Point mutations in a nanobody modelled against a VapC family toxin

The target was a VapC family toxin of a type II toxin-antitoxin system from Acidobacteriota, possibly a single domain of the full protein. The site combined hydrophobic and charged residues from its helices and loops. All structures and binding effects described here came from prediction, and none was measured.

Target sequence: MIGLDSNTLLRFILKDDPLHTPRARAVLHALTPQDPGWIGIGTLFEIVWVLTQGKKLPREAISHVLTELLLLDTLIFEQDEVLESALLRFRTTNADLSDCLIAASAKAAGCRITYTFDRIAARDAGMELAP

Starting nanobody: QVQLVESGGGLVQAGGSLRLSCVVSGSTLDGNFMGWYRQAPGKQRELVAAIIGDSIIFYVDSVKGRFTISKDNAKKTVYLQMNSLKPEDTADYFCNLRNLAESGGTVWGQGTQVTVSS

Predicted starting complex, target first:
Amino acid sequence: MIGLDSNTLLRFILKDDPLHTPRARAVLHALTPQDPGWIGIGTLFEIVWVLTQGKKLPREAISHVLTELLLLDTLIFEQDEVLESALLRFRTTNADLSDCLIAASAKAAGCRITYTFDRIAARDAGMELAP
Amino acid sequence: QVQLVESGGGLVQAGGSLRLSCVVSGSTLDGNFMGWYRQAPGKQRELVAAIIGDSIIFYVDSVKGRFTISKDNAKKTVYLQMNSLKPEDTADYFCNLRNLAESGGTVWGQGTQVTVSS
């Protein structure tokens, strides 16, 4: 099992670096279900930040890209249930995906409430306004 | 300076076809986000189809199987082939380019009108 950082995954997904994209593709194409790539939750948050804030991709494109990654049998997400839950909420509301991930991760850890000062996150992302 | 010019819109009967073209000047197509959006009167602009980083193709569910996005890098042109058109496809159609290699701004064309009569 091989760890993958956000930069390797983004070069593979976006094909935006003539030097590093071929190397990233070689790494991902060598993966198998018996020797898969590992995507930690920290890497996932960084990918989400780059796609939303750095590249400013549309919500539908971000959802599509991450869904395609989840379908690969050569990749293991640290908490794939958290990502799946967050994507469902992201597709059905106006919440930011990072907020959906924060709330879903907290719920998976057994938190009864995730507090926020953001009204949209409280309405849509599964958080609650802090008192 | 990057510029996008759309063409190929017009009036068409339901069930008909149109091919939209977007000619890009001042940039290459390689490694970019190339998207088609549409905006019906009184509605927000929505993403219809995109080529993301030369490898990932997205379609909104309402056009899957009817619309095909493609590009010709040599002509610096992005296409939207629209088949089996429905009155609900009536909108202004806009081409969009986003440079993925640089955290740059987005570029929009002026749009081309598609009207589908029943």

Residues were numbered sequentially along each chain, without an antibody numbering scheme. In the starting model, the nanobody's CDR2 lay against target I13, K15, E60, A61 and H64, and CDR3 met target K55 and K56. F33 of CDR1 rested on target L57 and P58, and framework L47 also touched P58. Each mutation was made in the nanobody and compared with the reference, meaning the best design up to that point.

S55D replaced a CDR2 serine that lay against target K15. Computed binding was essentially unchanged, and the starting design remained the reference. The aspartate formed salt bridges with target K15 and R25. Such pairs may gain little at a protein surface, where the charges are already well solvated by water.

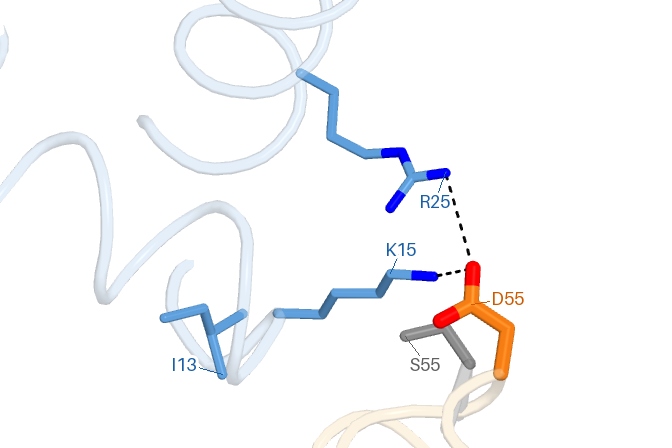
S55D beside target I13, K15 and R25, with the old side chain in gray, the new one in orange and target residues in blue. Each close-up shows one of several predicted models, with close polar atoms joined by dashes; the text goes by what most predictions agree on, which may be fewer bonds.

S103P changed a CDR3 serine that only grazed target G54. The mutant ranked lower and was set aside. It could not be placed reliably on the target. Proline restricts the backbone and lacks an amide hydrogen, so it may have disturbed the shape of the loop.

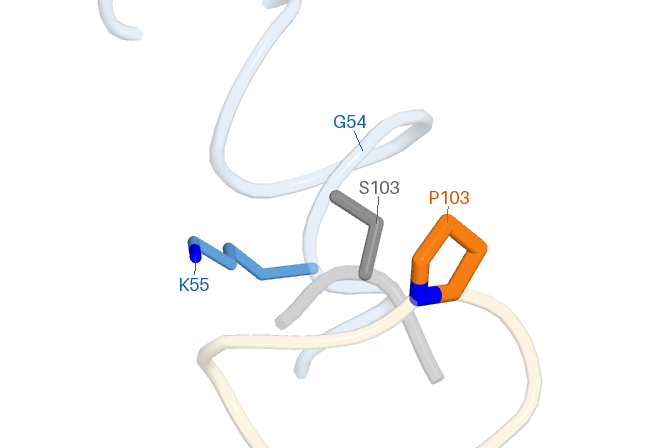
S103P shown with target G54 and K55.

I52F exchanged the CDR2 isoleucine resting on target A61 for phenylalanine. The mutant was predicted to bind more weakly, and its position on the target was uncertain. The ring preserved hydrophobic character but was probably too bulky for the space beside the target helix.

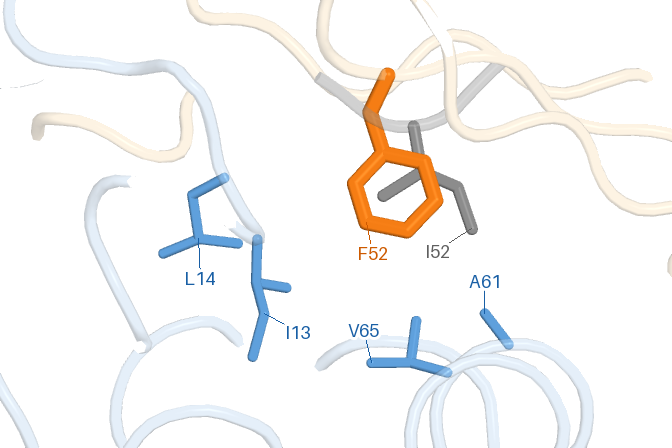
I52F near target I13, L14, A61 and V65.

R98Y removed a CDR3 arginine that lay along target K56 and hydrogen-bonded to its backbone. Computed binding went down. No dependable complex emerged, so the cause was unclear, although a rigid ring might fit poorly where a flexible chain had been.

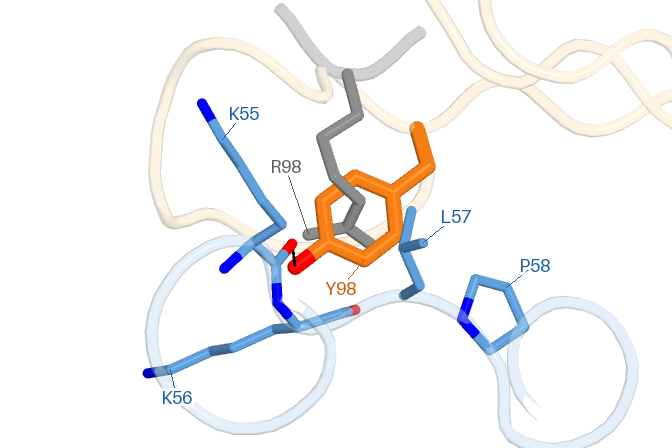
R98Y with target K55, K56, L57 and P58.

F58Y added a hydroxyl to the CDR2 ring that sat against target E60 and H64. The modelled interface improved greatly, and this mutant became the reference. Tyrosine kept the same partners. Elsewhere, nanobody I52 gained contact with target V65, while L47 drew away from target P58 and S55 no longer packed against target K15. A ring with a polar tip plausibly suited the glutamate and histidine better, and the nanobody may have settled slightly differently. No new hydrogen bond from the tyrosine accounted for the size of the gain.

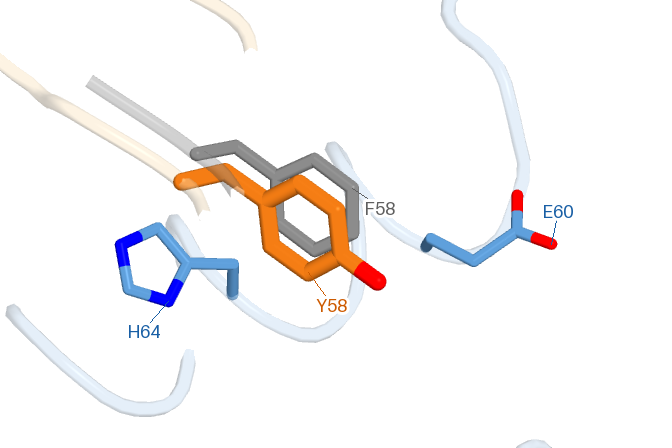
F58Y alongside target E60 and H64.

R98Y was then tested in the F58Y background, where the arginine still hydrogen-bonded to the backbone of target K56 but leaned on target P58. This mutant ranked far lower than the reference. Again the model settled on no trustworthy arrangement, which suggested that tyrosine suited this position poorly whichever ring occupied nanobody position 58.

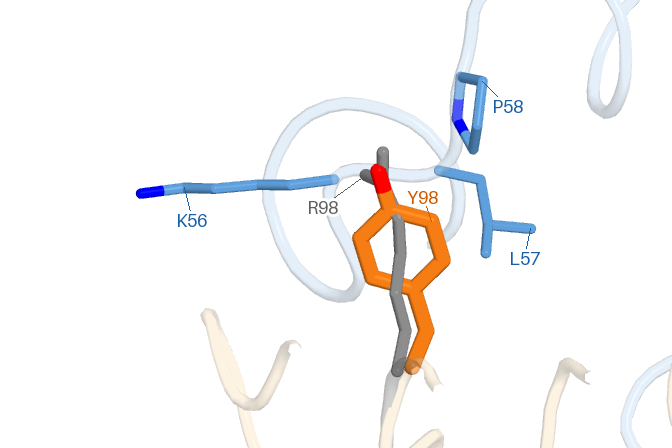
R98Y in the F58Y background, with target K56, L57 and P58.

G53I put a branched side chain on a CDR2 glycine that lightly touched target I13, L14 and K15. Computed binding fell sharply, and the binding mode could not be established. The loop may have passed too close to the target to admit a side chain, or needed a backbone conformation that glycine adopts most easily.

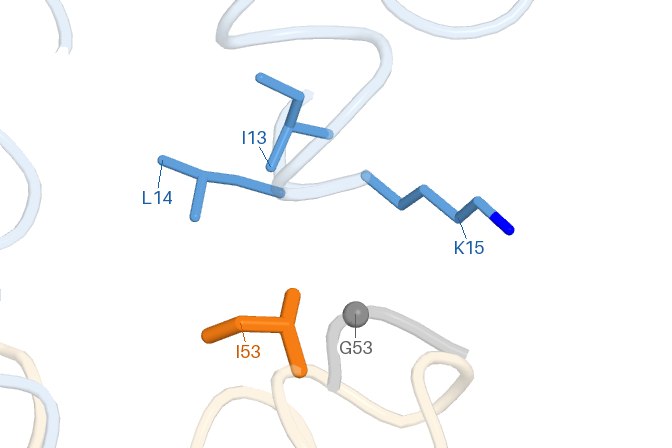
G53I next to target I13, L14 and K15.

R98I substituted isoleucine for the CDR3 arginine that contacted target P58 and the backbone of K56. The mutant was predicted to bind much more tightly and became the reference, now carrying both F58Y and R98I. The isoleucine packed against target L57, and nanobody L47 regained its contact with target P58. The arginine's hydrogen bond was therefore dispensable in the model, and its loss alone could not explain the tyrosine results. A compact aliphatic group probably matched the hydrophobic L57 better than either a long charged chain or a broad ring. Removing a positive charge near target K55 and K56 may also have helped.

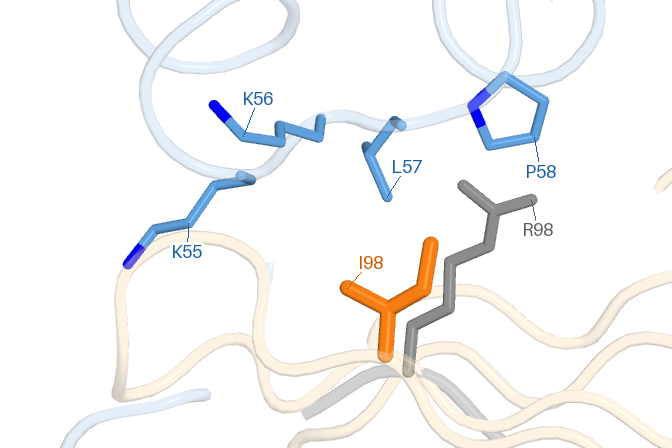
R98I among target K55, K56, L57 and P58.

L100Y altered a CDR3 leucine whose side chain met target L14 and whose backbone hydrogen-bonded to target K55. The mutant ranked about level with the reference and was not carried forward. Tyrosine retained both interactions and also reached target D16 and L57. The position evidently had room for a ring, but the broader contact brought no predicted benefit.

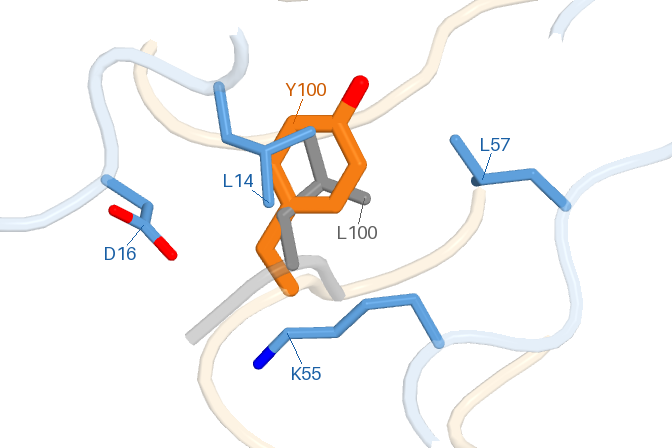
L100Y with target L14, D16, K55 and L57.

S103I placed a hydrophobic side chain at the CDR3 serine on the fringe of target G54. The modelled interface deteriorated. The isoleucine still made only glancing contact with G54, so it probably added exposed nonpolar surface without finding anything to bury it against.

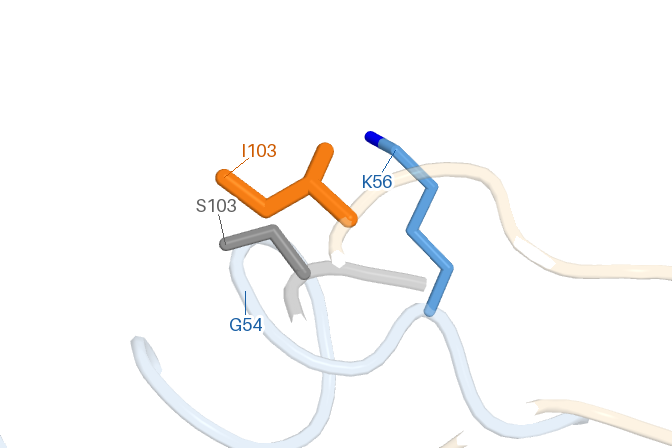
S103I near target G54 and K56.

L100K put a positive charge in place of the leucine that contacted target L14 and, through its backbone, K55. Predicted binding was much weaker, and no reliable placement of the nanobody was found. Since leucine and tyrosine were both accommodated, the likely problem was a charged group beside hydrophobic L14 and close to the target's own lysines.

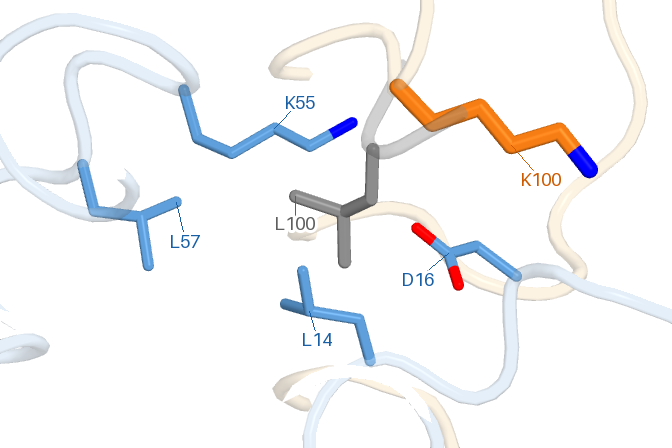
L100K with target L14, D16, K55 and L57.

S55N changed the CDR2 serine, which in the current reference hydrogen-bonded to target K15. Computed binding hardly moved, and the serine was retained. Asparagine gave up that bond and merely brushed target R25. Together with the earlier aspartate, this suggested that the position accepted various small polar residues and that its bonds to the target contributed little net energy.

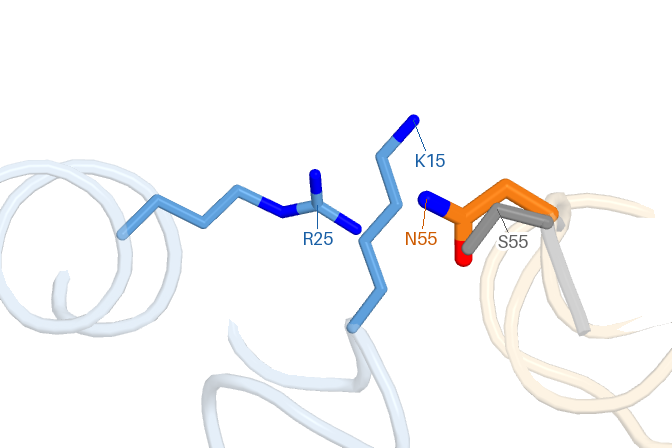
S55N beside target K15 and R25.

S103F introduced an aromatic ring at the serine that skimmed target G54. The mutant ranked lower. Despite its size, phenylalanine made no more than marginal contact with G54. As with isoleucine, there appeared to be no pocket to receive a hydrophobic group.

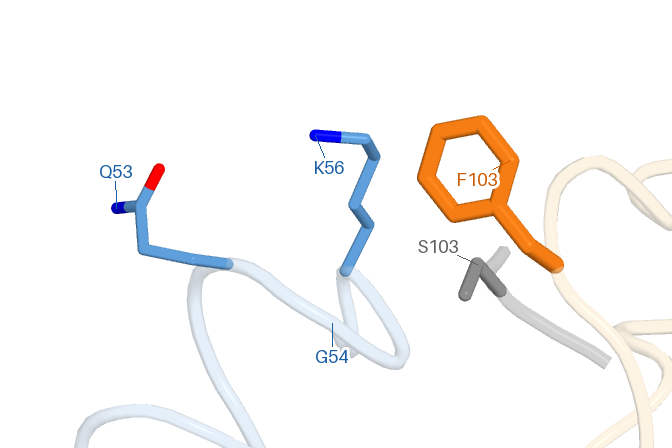
S103F shown with target Q53, G54 and K56.

I56R replaced a CDR2 isoleucine that now rested against target V65. Computed binding went down. The arginine hydrogen-bonded to the backbone of target F12 and I13, lay against I13 and formed a salt bridge with target E68. However, it also came close to the like charge of target K15, and neither it nor nanobody I52 packed against V65 any longer. Repulsion and the loss of hydrophobic contact probably outweighed the new polar bonds.

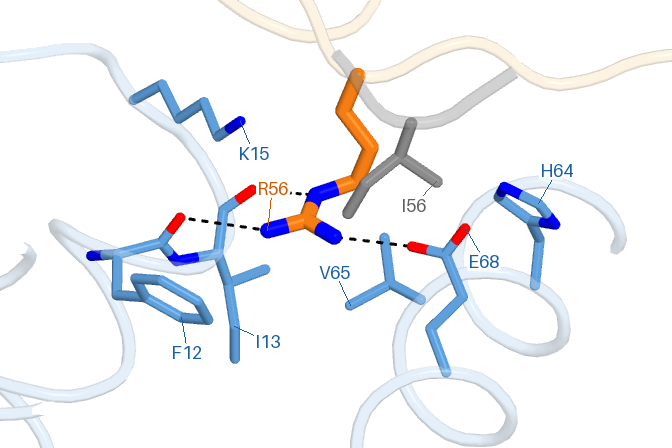
I56R amid target F12, I13, K15, H64, V65 and E68.

G53W placed the largest side chain on the glycine lying just off target I13, L14 and K15. The mutant ranked far below the reference and yielded no credible bound structure. This agreed with G53I and supported the inference that the position had no room for bulk, whether aliphatic or aromatic.

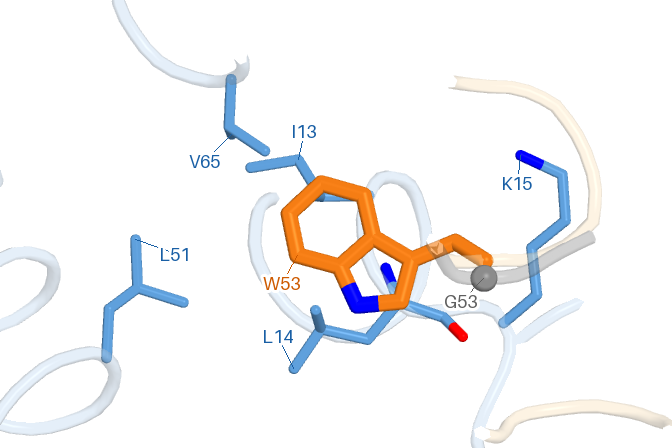
G53W laid onto the pose of the earlier design, with target I13, L14, K15, L51 and V65.

I52T made the CDR2 residue contacting target A61 and V65 smaller and more polar. The modelled interface deteriorated markedly. Threonine hydrogen-bonded to the backbone of target L14 but left A61 and V65, and nanobody I56 also lost V65. Nanobody S55 traded its hydrogen bond with target K15 for simple packing, L100 reached target D16, and S103 hydrogen-bonded to the backbone of target G54. These additions apparently could not make up for uncovering the hydrophobic face of the helix. Taken with I52F, the result pointed to a requirement for both nonpolar character and moderate size.

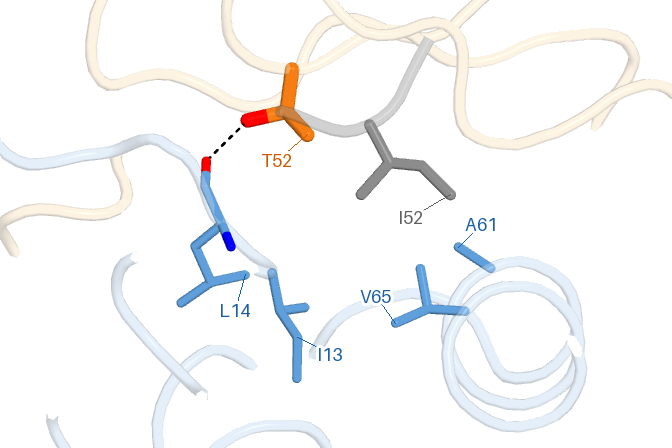
I52T near target I13, L14, A61 and V65.

S103Y put tyrosine at the CDR3 serine that made faint contact with target G54. The mutant was predicted to bind more weakly and was not kept. The ring did lie against target G54 and K55, so the contacts did not explain the decline. All four replacements here ranked lower, which hinted that a small polar residue suited the loop itself.

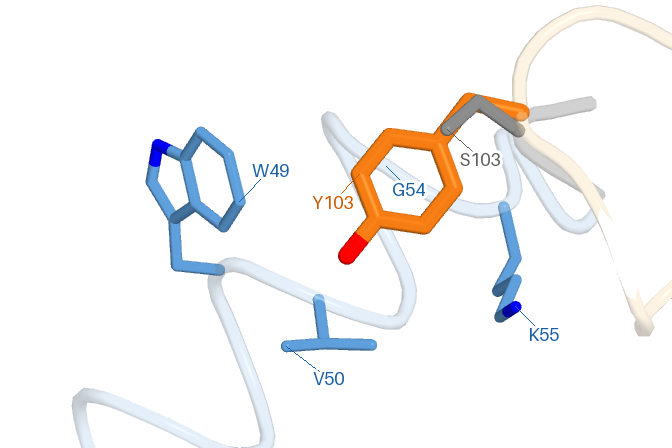
S103Y with target W49, V50, G54 and K55.

The best design overall carried F58Y and R98I. It ranked far higher than the starting nanobody, and its interface was modelled with confidence.

Final nanobody: QVQLVESGGGLVQAGGSLRLSCVVSGSTLDGNFMGWYRQAPGKQRELVAAIIGDSIIYYVDSVKGRFTISKDNAKKTVYLQMNSLKPEDTADYFCNLINLAESGGTVWGQGTQVTVSS

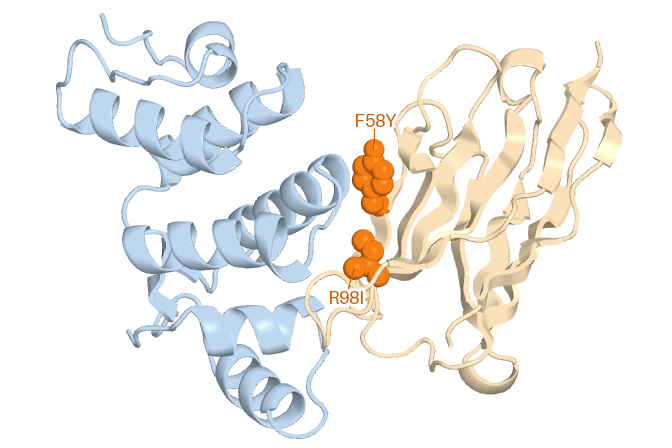
The final complex, with the target in pale blue, the nanobody in pale orange and the side chains that differ from the start as orange spheres.

Overall, the predictions favored a binder that covered the target's hydrophobic residues with closely fitting side chains. Nanobody I52 and I56 covered target V65, with I52 also on A61, and medium-sized aliphatic residues appeared best there. Position 98 favored isoleucine against target L57, while nanobody F33 lay over L57 and P58, and L47 over P58 and E60. Position 58 favored tyrosine over phenylalanine against target E60 and H64, and position 100 accepted leucine or tyrosine against target L14. Backbone hydrogen bonds from nanobody I57 to target H64 and from L100 to target K55 completed the interface. Position 55 tolerated serine, aspartate or asparagine.

The predictions disfavored bulk at nanobody G53, rings at 52 and 98, threonine at 52, positive charge at 56, 98 and 100, and proline or larger hydrophobic and aromatic residues at S103. Added salt bridges and hydrogen bonds did not by themselves raise computed binding, and the mutants that gained them at the expense of contact with target V65 ranked lower.